# Mutations in a minibinder against a bacterial STAS domain-containing protein

The target is a bacterial STAS domain-containing protein.

Target sequence: MSDKLVINITKNEADLAEFLLQGQIDEDSTFEEILSSKKSTIIIDFNKVTLINSCGVREWINFLEGVKDCSITYKNCPQVVIEQINMVHGFILPNTSIESFYAPYYSEKADDVLKVLLLSSQVVDGKAPKIEQDGEELEFDAIEAQYFQFLKQKG

Starting binder sequence: SRRATLQALRQVRIAVQKLEWATFFAIMDSGLSEEEKEKRKRKLNSIEKKVSAIFDFLDALVR

The two are predicted to dock like this:
């Protein structure tokens, strides 16, 4: 199966379009599906992005010039995306916001790290929210100041 | 412990990503021709993917 980035339009309304990104964001990535179908509000769903590297972030930042007049929402950002956002300036613009993202939480029952989908509003004062699954209180499994750095980027 | 090892792997992976960014900017800030810069960026892109796969492999071995 190719890991090449595939972009699917999942909502196409008069003033809003939503795009699901799947695969790898790298130097060969293009975003013409978004540019040609953009609306005043666009939602970028990162749920199925498996890799993003420095070259891919540069391509993404270049692409953002073409949508700088849109209202942009990022949702379902995987940990690999959050970590890249935390390393660079420019991934989050004044016209962008992050609605939701995955965060690592350790489950003692599973002896494993679970990827928990959080809303940005659930992070208060840079602290990981309390999460309970199946009667178990999970333990946040990253460094709060490092992982939630992106929430301090106001554009 | 297994958890601590996975946490350490994540921190090393983050540090490597910072070095990859430093390499990217070194290429971009060089006096090389645009053609040579593009060639080196493509090589960096390929290397970054291999590095990511190595960390995924190590993570899977520990998990």

All structures and effects on binding described here are computed rather than measured.

## R to N at position 3, Q to V at position 17 and K to L at position 49

Together, these mutations are predicted to destabilize the complex greatly, so the starting design remains the parent sequence. In the parent, binder R3 forms salt bridges with target E139 and D141, Q17 rests against target M87, and K49 pairs with target D26. Losing the charge pairs is a plausible cause, but the variant cannot be placed reliably on the target, leaving its contacts unknown.

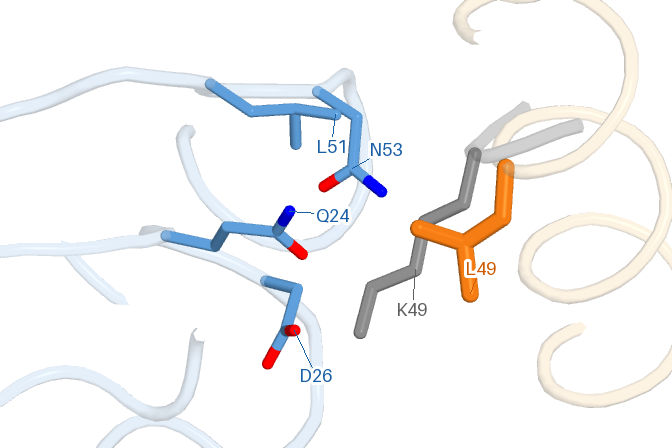
K to L at position 49, overlaid on the parent's pose near target Q24 and D26, with the old side chain gray, the new one orange and target residues blue. Throughout, dashed lines are the polar contacts of just the one model drawn; only those that persist from model to model count as bonds in the text.

## F to Y at position 24, E to D at position 38 and E to A at position 48

Predicted affinity is essentially unchanged, and the variant is not retained. Binder Y24 adds a hydrogen bond to target R58, while D38 avoids the parent's close approach to like-charged target E27. Binder A48 gives up hydrogen bonds to target N53 and S54. These changes may cancel, or each may matter little.

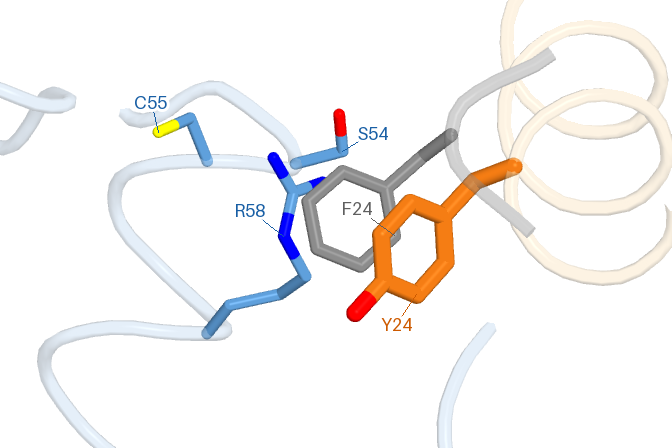
F to Y at position 24, beside target S54, C55 and R58.

## E to Y at position 48

With this mutation in helix 2, the modelled interaction gets weaker. The tyrosine lies against target L51 and N53 but lacks the glutamate's hydrogen bonds to target N53 and S54. A bulky ring may fit this polar spot poorly.

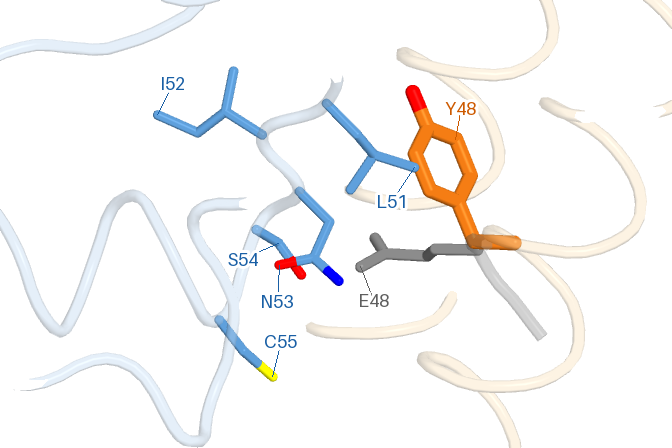
E to Y at position 48, near target L51, N53 and S54.

## W to Y at position 21

Tyrosine at this helix 1 position is disfavored by the calculation. Binder W21 sits against target S54, V57, M87 and V88 and hydrogen-bonds to target Q84. The smaller ring no longer engages M87 or Q84, although these losses need not be the cause.

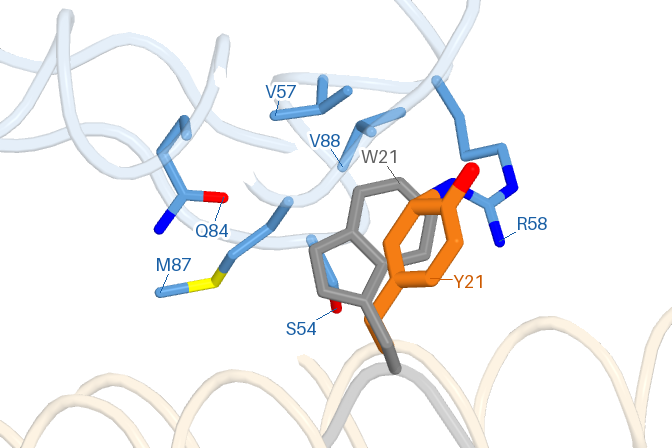
W to Y at position 21, among target V57, Q84, M87 and V88.

## R to D at position 10, K to N at position 41 and E to N at position 48

Predicted affinity decreases for this variant. Binder D10 loses the arginine's salt bridge and hydrogen bond to target D141, and brings negative charge toward an acidic surface. Binder N48 only grazes target N53, and position 41 remains peripheral. No single mutation can be assigned the loss.

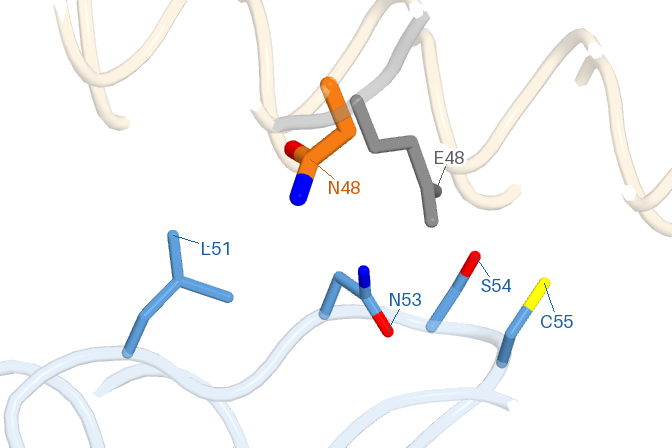
E to N at position 48, near target N53 and S54.

## R to G at position 10

The calculation is indifferent to glycine here, and the parent sequence stands. Binder G10 makes no persistent target contact, so the arginine's bonds to target D141 appear dispensable in this background.

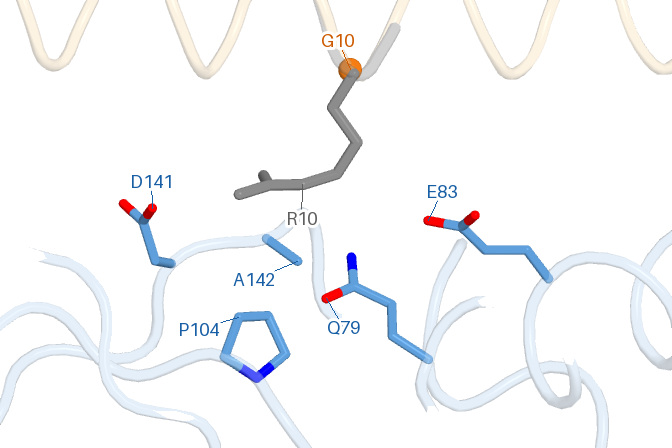
R to G at position 10, near target Q79, E83 and D141.

## Q to T at position 11 and N to F at position 45

This pair is predicted to destabilize the complex. Binder T11 loses the hydrogen bond to target Q146. Binder F45 covers target D26, E27, N53 and C55 but cannot reproduce the asparagine's side-chain hydrogen bonds. A nonpolar ring may be costly against this largely polar patch, though either mutation could be responsible.

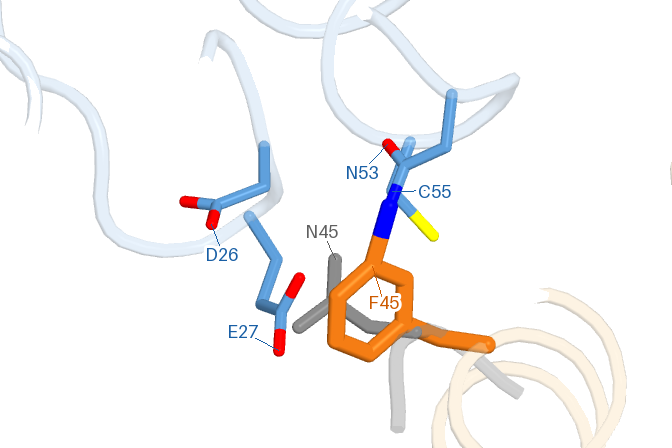
N to F at position 45, beside target D26, E27, N53 and C55.

## W to S at position 21

Serine leaves predicted affinity about level and is not adopted. It merely brushes target S54, while binder R10 and E48 gain packing against target Q79 and S54, respectively. Because serine sheds more of the tryptophan's contacts than tyrosine does, lost contacts alone do not explain the tyrosine result.

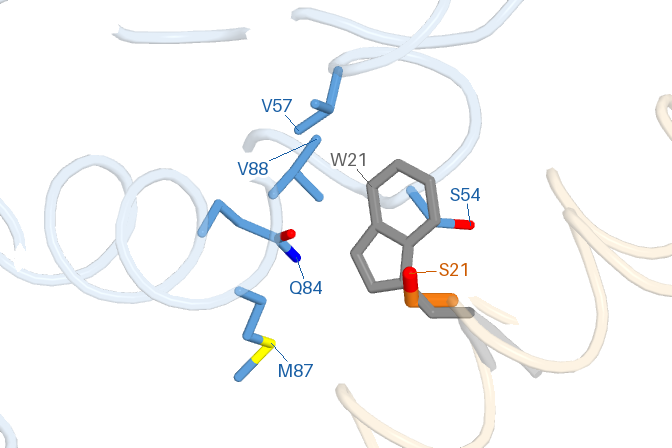
W to S at position 21, near target S54, Q84 and M87.

## Q to Y at position 11

The modelled interaction weakens with tyrosine here. Binder Y11 trades the glutamine's hydrogen bond to target Q146 for packing against target I143 and a hydrogen bond to its backbone. Farther away, binder R42 loses its salt bridge with target D28. The contacts offer no clear explanation.

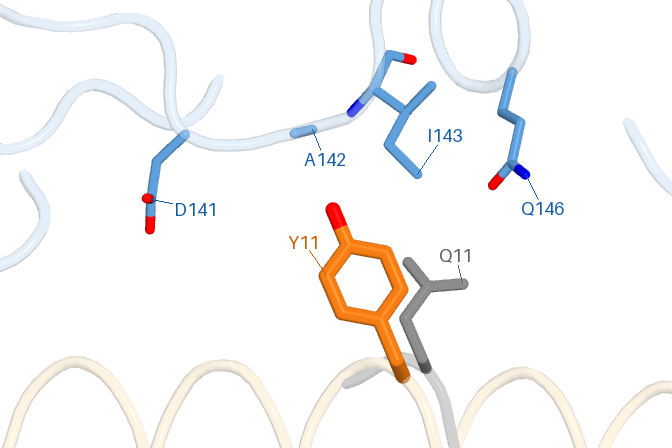
Q to Y at position 11, near target I143 and Q146.

## R to K at position 2 and L to A at position 61

This variant is favored by the calculation and becomes the parent sequence. Binder K2 preserves the packing and backbone hydrogen bond at target D111, though this model lacks the arginine's salt bridges to target D111 and D112. Binder position 61 makes no lasting target contact with either side chain. The gain is not evident from these contacts and cannot be credited to either mutation alone.

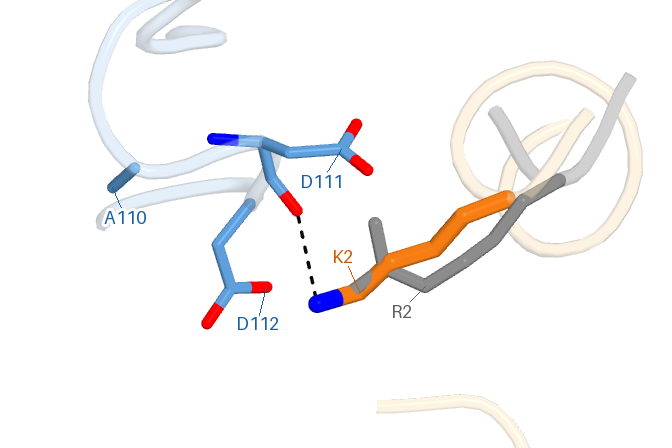
R to K at position 2, beside target A110, D111 and D112.

## W to R at position 21

Predicted affinity increases with arginine, which is carried forward. Binder R21 keeps the packing against target S54, V57 and V88 and the hydrogen bond to target Q84. It loses contact with target M87 but adds hydrogen bonds to target S54 and the I52 backbone. Arginine probably suits this mixed site because its aliphatic stem meets the valines while its tip reaches polar groups.

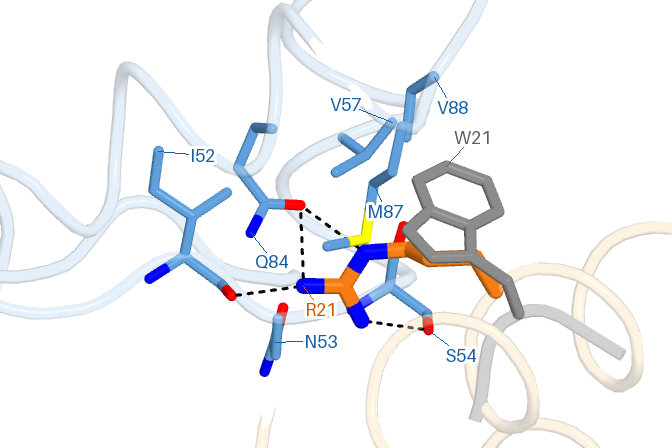
W to R at position 21, among target I52, S54, V57, Q84 and V88.

## K to H at position 2, R to Q at position 10 and R to L at position 63

The calculation disfavors this combination. In the current parent, binder K2, R10 and R63 form salt bridges with target D111, E83 and D112, respectively. These give way to packing by H2, a hydrogen bond from Q10 and a glancing contact from L63. Reduced positive charge opposite acidic residues may account for the combined effect.

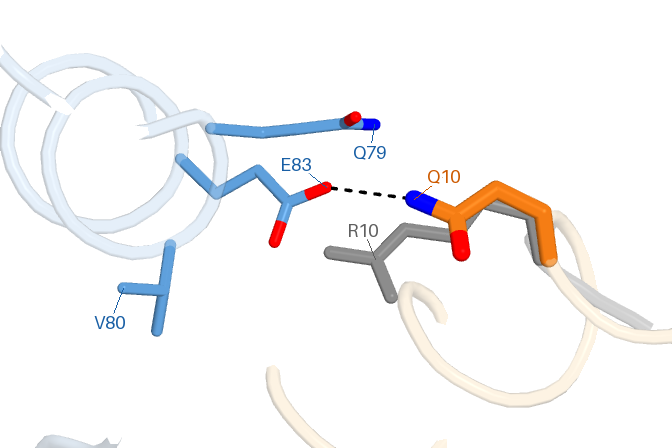
R to Q at position 10, near target Q79, V80 and E83.

## V to S at position 12, K to A at position 41 and N to G at position 45

These mutations are predicted to stabilize the complex, and all enter the parent sequence. Binder A41 removes a positive charge close to target R58. Binder G45 hydrogen-bonds through its backbone to target N53, replacing the asparagine's bond to target E27, while binder position 12 stays off the interface. Less repulsion and a closer backbone approach are plausible contributors, but neither is isolated.

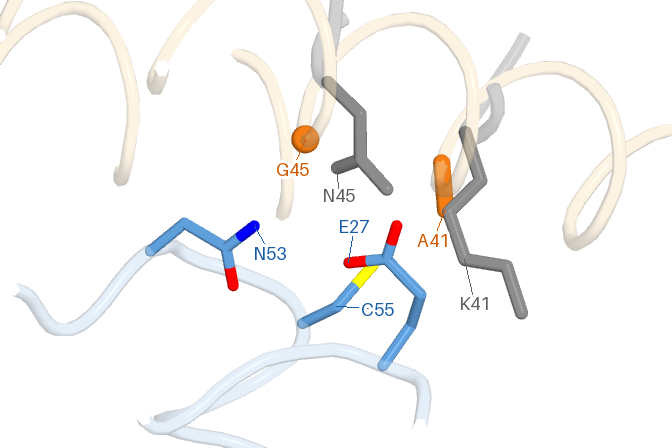
N to G at position 45 and K to A at position 41, near target E27, N53 and C55.

## A to L at position 41

Leucine lowers predicted affinity, so alanine stays. Binder L41 only skims target C55 and R58, while binder R21 and R42 lose packing against target V57 and E27, respectively. The added bulk may disturb the surrounding fit.

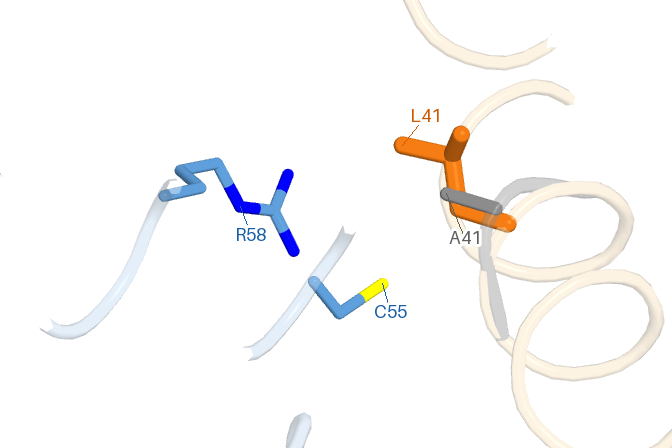
A to L at position 41, beside target C55 and R58.

## F to Y at position 24

On its own, this mutation leaves the modelled interaction about as strong, and phenylalanine is kept. Both rings lie against target S54 and R58, but tyrosine loses the contact with target C55. Its hydroxyl brings no apparent benefit.

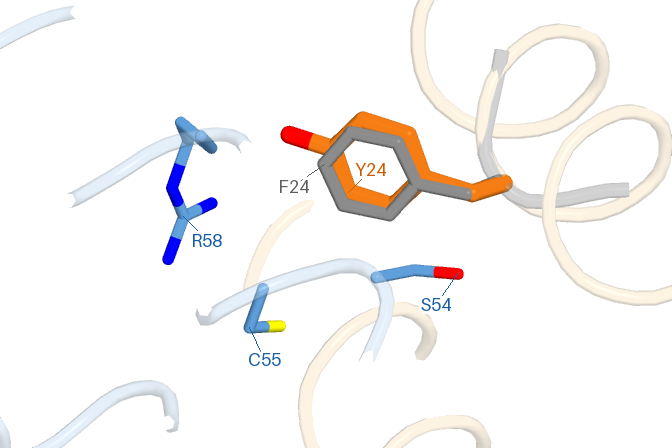
F to Y at position 24, near target S54, C55 and R58.

## R to H at position 10, E to H at position 48 and S to L at position 52

This variant is predicted to destabilize the complex and is set aside. Binder H10 engages target Q79 and E83 instead of P104 and D141. Binder H48 loses the hydrogen bonds to target S54, while L52 gains packing against target L51. The new contacts apparently fail to compensate, although the individual effects are unresolved.

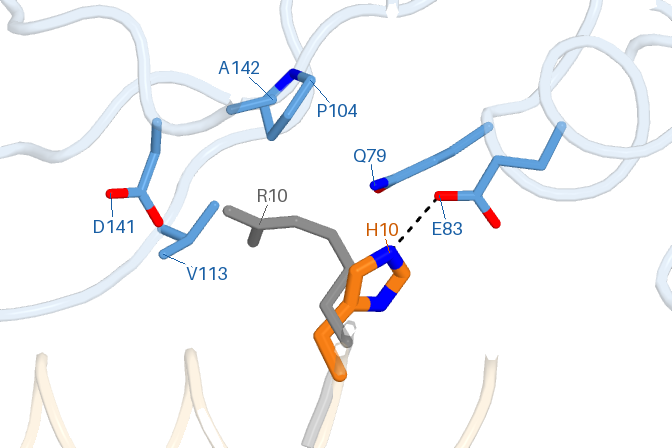
R to H at position 10, among target Q79, E83, P104 and D141.

## The final design and what the predictions favor

The best design overall carries K2, S12, R21, A41, G45 and A61, and its predicted affinity is far higher than that of the starting binder.

Final binder sequence: SKRATLQALRQSRIAVQKLERATFFAIMDSGLSEEEKEKRARKLGSIEKKVSAIFDFLDAAVR

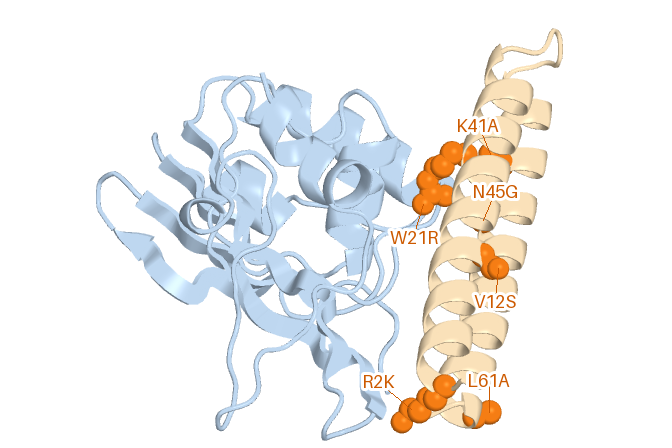
The final complex, with the target pale blue, the binder pale orange and side chains that differ from the start as orange spheres.

The predictions favor a binder that presents positive side chains to the target's acidic patches. Binder K2 and R63 meet target D111 and D112, R3 meets target E139 and D141, and R42 and K49 meet target D28 and D26. Support for this comes from combined mutations, and not every charge is essential: binder position 10 tolerates glycine in the starting background.

Around target I52 to R58, the favored binder has arginine at position 21, combining nonpolar packing with hydrogen bonds, and an aromatic ring at position 24 against target R58. Small residues are preferred at binder positions 41 and 45, although they arrive together with S12. Binder E48 hydrogen-bonds to target S54, but alanine is tolerated there in one combination.

The calculations argue against tyrosine at binder positions 11, 21 and 48, leucine at position 41, and removing several positive charges that face acidic target residues at once.